Nanobody variants against TsaE

The target was tRNA threonylcarbamoyladenosine biosynthesis protein TsaE from unclassified Candidatus Rokubacteria.

Target sequence: MVATAVEIVSPSAESTEAAGERLGATLGPGAVVALTGELGAGKTCFVQGLVRGLGATVRATSPTFVLVNQYSGRVPIHHVDAYRTDSMTELLDLGLLEMVGGEGVTVIEWADKLTPLLPPDAVHVHIAGVGDEPRTITIRS

Starting nanobody, numbered sequentially along the chain: QLQLVESGGGLVQAGGSMRLSCAASRNLTLMIVGWHRQAPGKQRELVAKITNYWSSYADSVKGRFTISRDNTKNTVYLQMNSLKVEDTAVYYCAADDPLLDQVYWGQGTQVTVSS

Computed backbone of the complex, before any changes:
């Protein structure tokens, strides 16, 4: 367990979104957020908050089909979903290295598939819990 | 529990320079850290703040003051150049943990600028 880990108990989707927004308010150019959790844990809900905290006015939606959505906040925001991909080659062909190495903020759902590509200062967010249960959100860097 | 300890204040002539330090008892990576000041008879005001990704300044200090951080030392600095008598104040370090909705304050350090 790292010394900088923060744990938040989230009783609702609204609380999960609020946690994302508070993190987003701290972020800026070059930040990478690696998001993990089971299907239905609330990853996209967290991202909706994060994108708003970065100053975007549009609501984030899941990029499952296109793999990457783009939003504009204080900086460009790259919203990546690694769920459907079984190889790093597909994500590299999408320009993932340019996103992660660029001046925008890259948030990656299902980021455990991309561990070798993550910078050492990436912010890791894990959301535990499903269904009607409270979520436990762990944020470490 | 987060403790903040300011240092570096004192007496300086107008036009001079001074560096304040804010040493934290643990990592500040996910926090917004700022310097505030309170001159005699005035309200406390924000001077500068910094995250790992950005910094911002009050208009009154832009171009003269620089906030910076050293994550390996858990320390935030305020470099103050071209000091003016109106910069005289008690300077406070604050760390805002937005994830926990908590703000931590240091004890303050006096800066006195003489003409």

All structures and outcomes here were predicted by computer, and none was measured in a lab.

1. Y53D put aspartate in place of the binder's CDR2 residue Tyr53, which lay against Leu27, Gly28 and Ala31 in a target loop. The variant ranked lower than the starting design, which remained the reference. It could not be placed on the target with confidence. A short, charged side chain was probably a poor substitute for a ring covering this largely nonpolar patch.

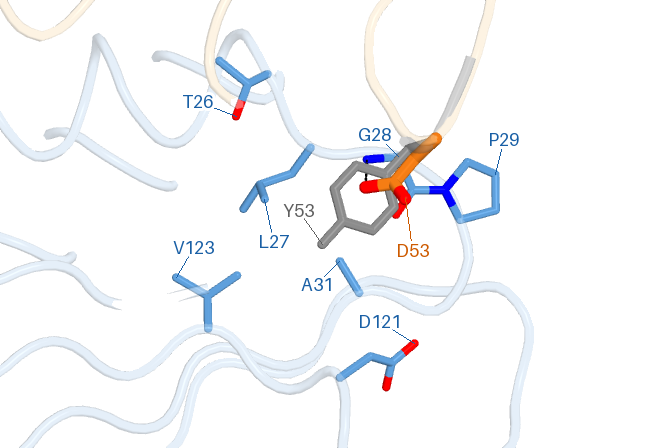
Y53D near target Leu27, Gly28 and Ala31, with the old side chain in gray, the new one in orange and target residues in blue. Here and below, any dashes link polar atoms that lie close in one sampled model; the text goes by what most predictions agree on, which may be fewer bonds.

2. L100W enlarged the binder's Leu100, a CDR3 residue that touched Val6 on a target strand. Predicted affinity fell, and no reliable binding arrangement emerged. The indole ring may have been too bulky for the space beside that strand.

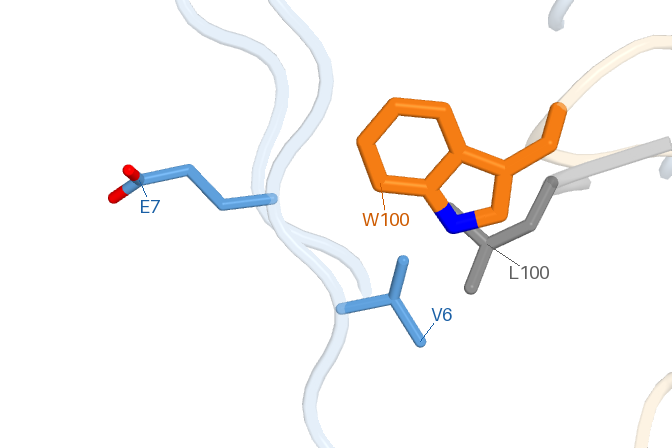
L100W beside target Val6 and Glu7.

3. P98D changed Pro98 in CDR3, which rested on the target's helical residues Arg22 and Thr26 and hydrogen-bonded to Arg22 through its own backbone. The mutation was predicted to be harmful, and the binder's position became uncertain. Although aspartate can pair with arginine, proline's nonpolar ring and its restraint on the loop probably mattered more.

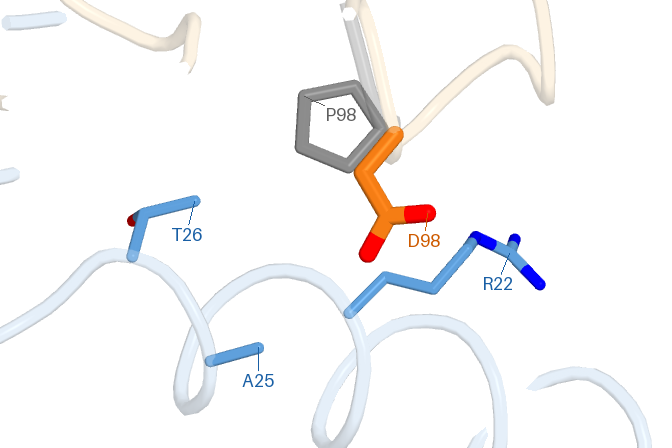
P98D with target Arg22, Ala25 and Thr26.

4. Y53S exchanged the binder tyrosine that covered target Leu27, Gly28 and Ala31 for a small, neutral serine. This design ranked lower and gave no dependable model of the complex. Serine retained a hydroxyl and added no charge, which pointed to the missing ring as the likely cause.

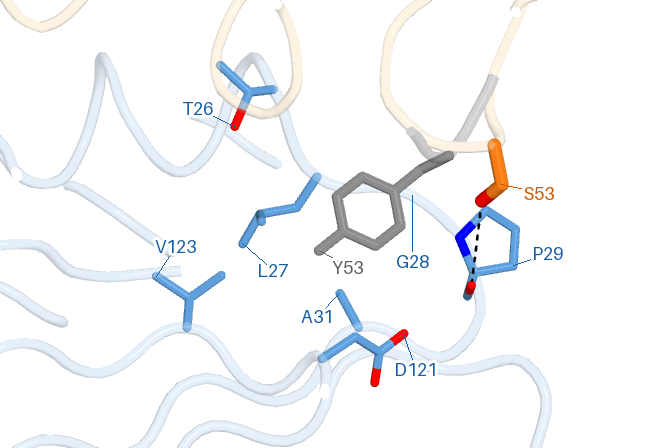
Y53S next to target Leu27, Gly28 and Ala31.

5. L99W placed tryptophan at CDR3 position 99, where leucine sat in a hydrophobic pocket formed by target Val6, Ile8, Leu23 and Ile139. The change was predicted to be harmless, with no clear gain, so the reference stayed. Trp99 kept those partners and also reached target Ala19 and Arg22. Elsewhere, binder Asn27 and Leu30 engaged target Thr4, while binder Leu100 left target Val6. These gains and losses may have offset each other.

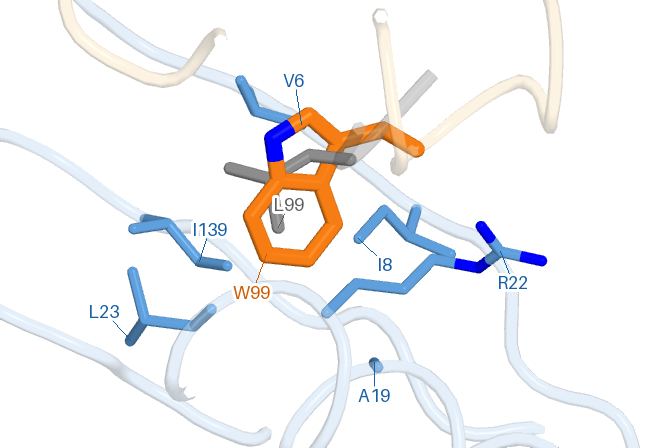
L99W among target Val6, Ile8, Ala19, Arg22, Leu23 and Ile139.

6. T29N altered Thr29 in CDR1, which only grazed the target's last residue, Ser141. Predicted affinity rose, and the variant became the reference. Asn29 was itself still in marginal contact, but binder Asn27 gained a hydrogen bond to target Thr4, and binder Leu30 met target Leu23. The benefit therefore seemed indirect, perhaps because asparagine allows backbone shapes that beta-branched threonine disfavors.

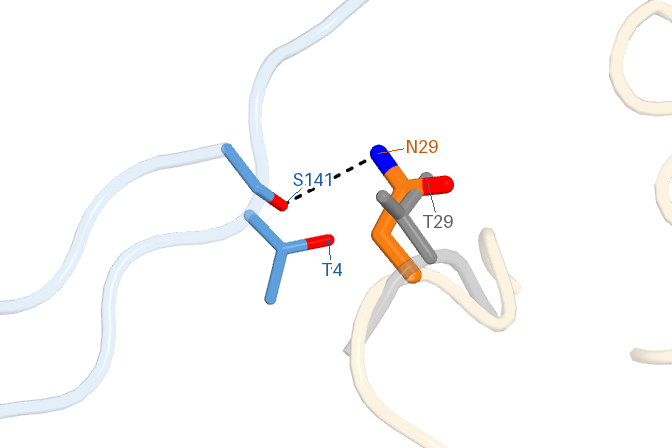
T29N near target Thr4 and Ser141.

7. Y53N substituted a small amide for the CDR2 ring lying over target Leu27, Gly28 and Ala31. The result ranked far lower than the new reference, and its binding geometry was unresolved. Asparagine's capacity for hydrogen bonding apparently could not replace a broad, flat surface against the target loop.

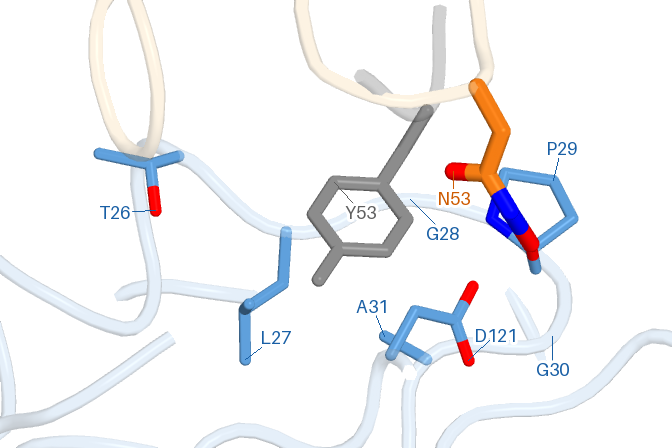
Y53N alongside target Leu27, Gly28, Pro29 and Ala31.

8. N29Y introduced tyrosine where the binder's Asn29 lightly brushed target Ser141. Predicted affinity dropped, so asparagine was retained. No trustworthy structure was available to explain the loss, though a large ring might have crowded the end of the target chain or changed the shape of CDR1.

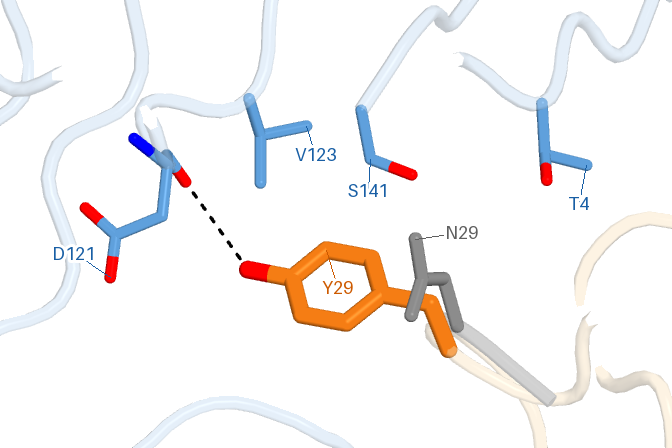
N29Y with target Thr4, Asp121, Val123 and Ser141.

9. P98D was made in the reference carrying T29N, where binder Pro98 touched target Thr26 and its backbone hydrogen-bonded to target Arg22. The variant ranked lower, again without a convincing placement. The same result in both backgrounds supported the idea that proline held CDR3 in a shape suited to the helix.

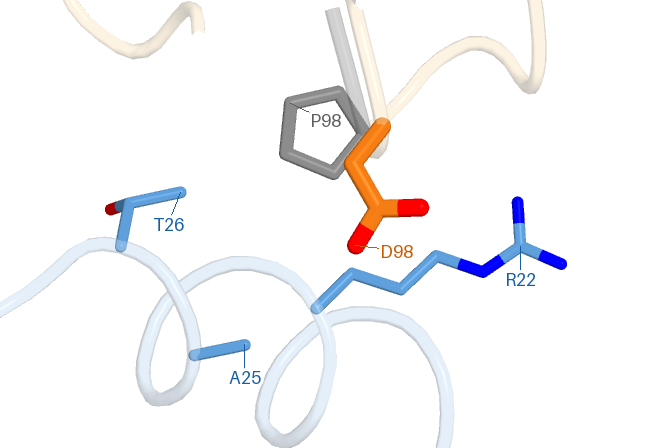
P98D beside target Arg22, Ala25 and Thr26.

10. D101E added one methylene group to Asp101 in CDR3, which had no consistent contact with the target. The mutation was predicted to be helpful and joined T29N in the reference. Glu101 lay against target Arg22, and the backbone of binder Leu99 gained a hydrogen bond to the same arginine. Since the charge was unchanged, extra reach was the likely advantage, bringing an acidic side chain up to a basic one.

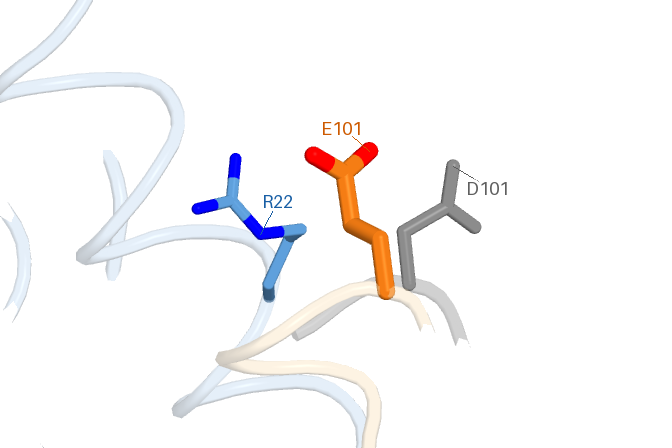
D101E and target Arg22.

11. L99M replaced binder Leu99, whose side chain now touched target Val6, Arg22, Leu23 and Ile139. Predicted affinity held about level, and the reference kept leucine. Met99 preserved the backbone hydrogen bond to target Arg22 and traded target Val6 for Ile8 and Ala19. A flexible hydrophobic chain of similar size seemed to fill the pocket about equally well.

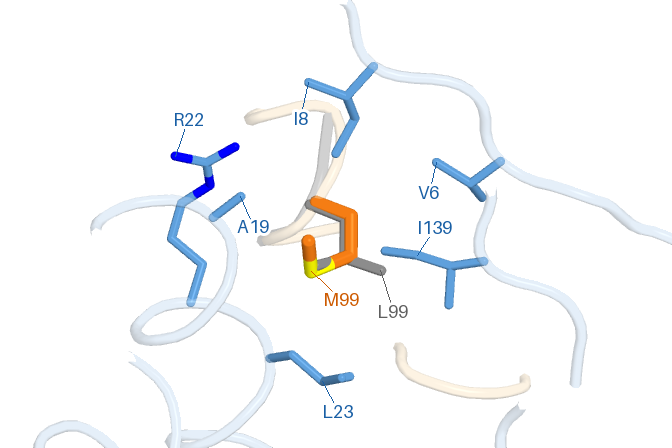
L99M among target Val6, Ile8, Ala19, Arg22, Leu23 and Ile139.

12. L30I moved the side-chain branch of Leu30 in CDR1, which nestled against target Leu23, Val123 and Ser141. The design ranked lower. Of those partners, isoleucine kept only Leu23. Binder Asn27 also lost its hydrogen bond to target Thr4, and binder Leu99 its packing against target Arg22, although binder Thr51 gained packing against target Thr26. Branching nearer the backbone probably fitted this site less well and shifted the neighboring loops.

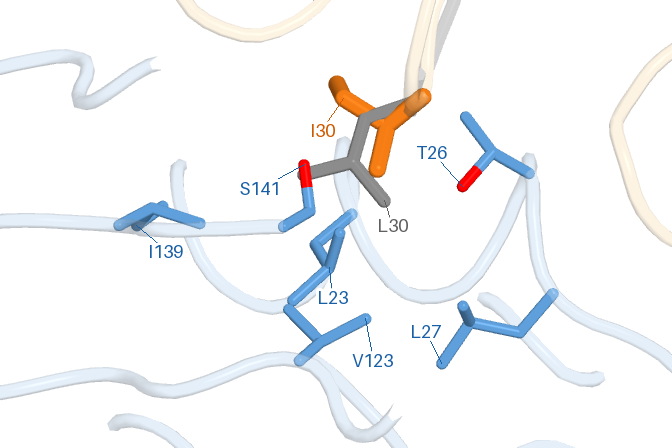
L30I near target Leu23, Val123 and Ser141.

13. L99S shortened the binder leucine that sat among target Val6, Arg22, Leu23 and Ile139. Predicted affinity fell sharply, and the complex could not be modelled with confidence. Small, polar serine presumably left the hydrophobic pocket unfilled, whereas methionine and tryptophan had both occupied it.

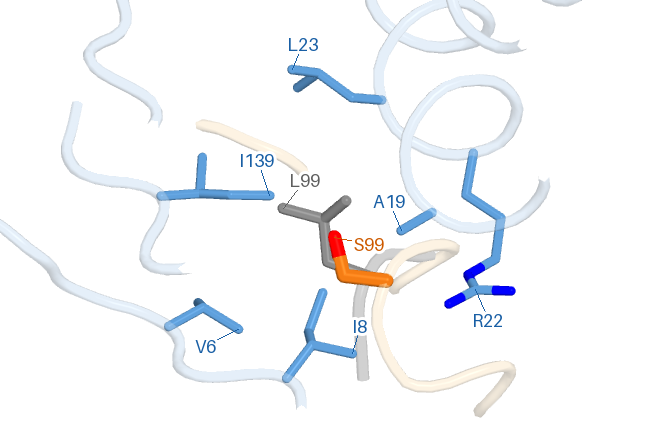
L99S with target Val6, Ile8, Arg22, Leu23 and Ile139.

14. T51A removed the hydroxyl and a methyl group from Thr51 in CDR2, which hydrogen-bonded to the backbone of target Thr26. This was predicted to be very harmful, and no well-defined binding mode remained. Alanine's side chain cannot form such a bond, so the mutation likely removed an anchor at the end of the target helix.

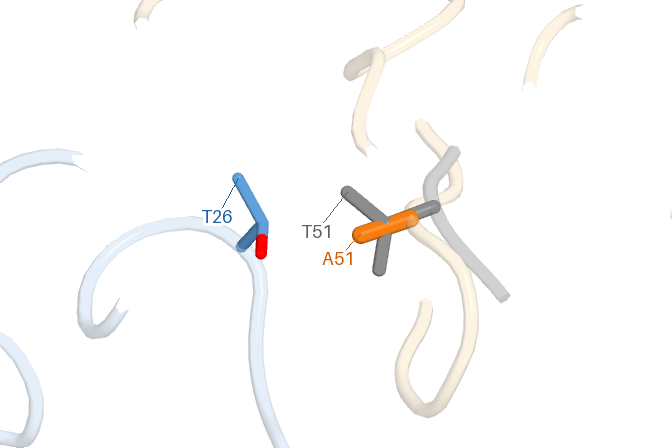
T51A next to target Thr26.

15. Y53K put a long, positively charged side chain where binder Tyr53 met target Leu27, Gly28 and Ala31. It ranked far below the reference, with the binder's placement in doubt. Acidic, neutral polar and basic replacements had now all lost ground, suggesting a need for the ring's packing surface, although no other aromatic residue had been tried there.

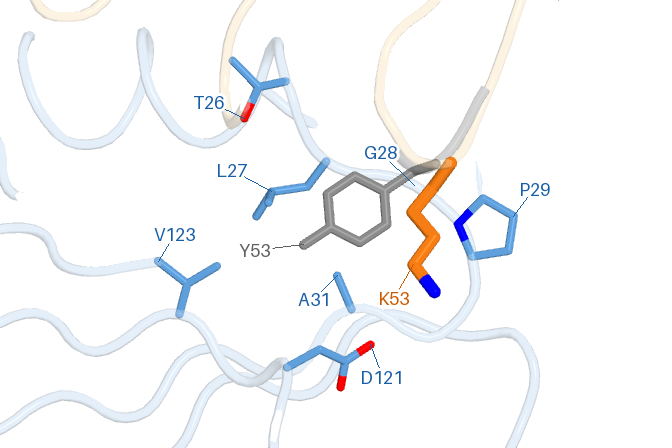
Y53K near target Leu27, Gly28 and Ala31.

16. L100Q swapped the binder leucine beside target Val6 for polar glutamine. The ranking was essentially unchanged, and the mutation was not carried forward. Gln100 still touched target Val6, while binder Trp54 lost a hydrogen bond to the backbone of target Thr26. Together with L100W, this suggested that position 100 tolerated polarity more readily than bulk.

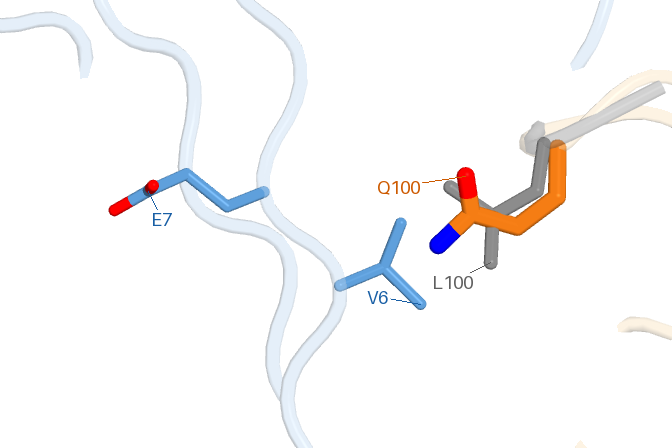
L100Q beside target Val6 and Glu7.

17. L99W was made in the T29N/D101E reference, where binder Leu99 contacted target Val6, Arg22, Leu23 and Ile139 and had a backbone hydrogen bond to Arg22. This time predicted affinity fell. Trp99 added target Ile8 and Ala19 but lacked the hydrogen bond. Binder Leu30 exchanged target Leu23 and Val123 for Ile139, and binder Pro98 came off target Thr26. The large ring seemed to force adjustments in both backgrounds, with more to lose here than in trial 5.

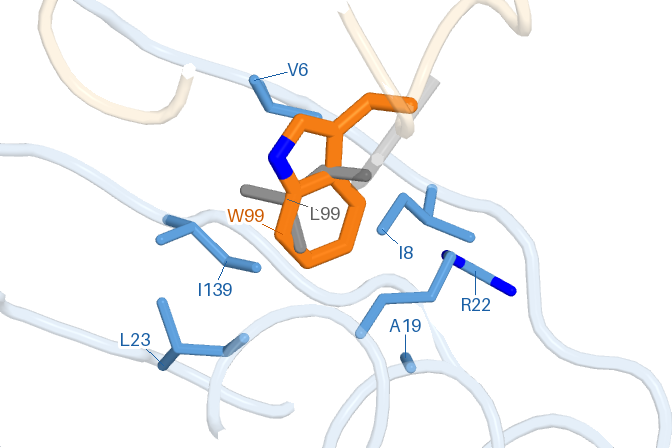
L99W surrounded by target Val6, Ile8, Ala19, Arg22, Leu23 and Ile139.

18. D97F brought phenylalanine to CDR3 position 97, where aspartate had no stable partner on the target. The variant ranked higher and became the reference. Phe97 settled against target Val6, and binder Leu99 reached target Ile8. In exchange, binder Leu30 left target Leu23, and hydrogen bonds were lost between binder Trp54 and target Thr26 and between binder Leu99 and target Arg22. Better nonpolar coverage of the strand probably outweighed those losses.

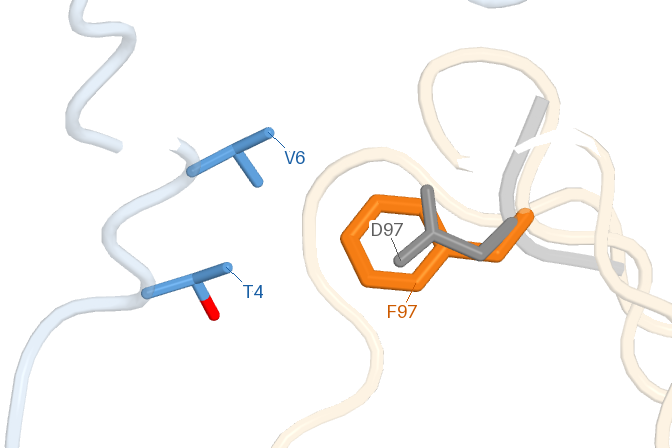
D97F near target Thr4 and Val6.

The best design overall was T29N/D97F/D101E. It ranked far higher than the start, and its interface was predicted with confidence.

Final sequence: QLQLVESGGGLVQAGGSMRLSCAASRNLNLMIVGWHRQAPGKQRELVAKITNYWSSYADSVKGRFTISRDNTKNTVYLQMNSLKVEDTAVYYCAADFPLLEQVYWGQGTQVTVSS

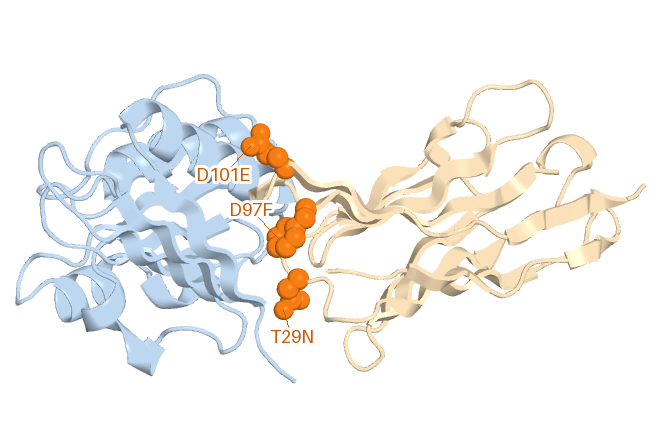
The whole final complex, with the target in pale blue, the binder in pale orange and the side chains changed by T29N/D97F/D101E as orange spheres.

Against this target, the predictions favored a binder anchored by CDR2 and CDR3. In CDR2, that meant the ring of Tyr53 over target Leu27, Gly28 and Ala31, and a hydrogen bond from Thr51 to the backbone of target Thr26. In CDR3, it meant Pro98 against the helix and a medium-sized hydrophobic residue, leucine or methionine, at position 99 in the pocket by target Leu23 and Ile139. Around these anchors, the predictions preferred binder Phe97 on target Val6, binder Glu101 reaching target Arg22, and Asn29 and Leu30 in CDR1, while binder position 100 accepted leucine or glutamine. The binder changes they disfavored were nonaromatic polar or charged residues at 53, alanine at 51, aspartate at 98, serine at 99, isoleucine at 30, and bulky rings at 29, at 100 and, in the T29N/D101E background, at 99.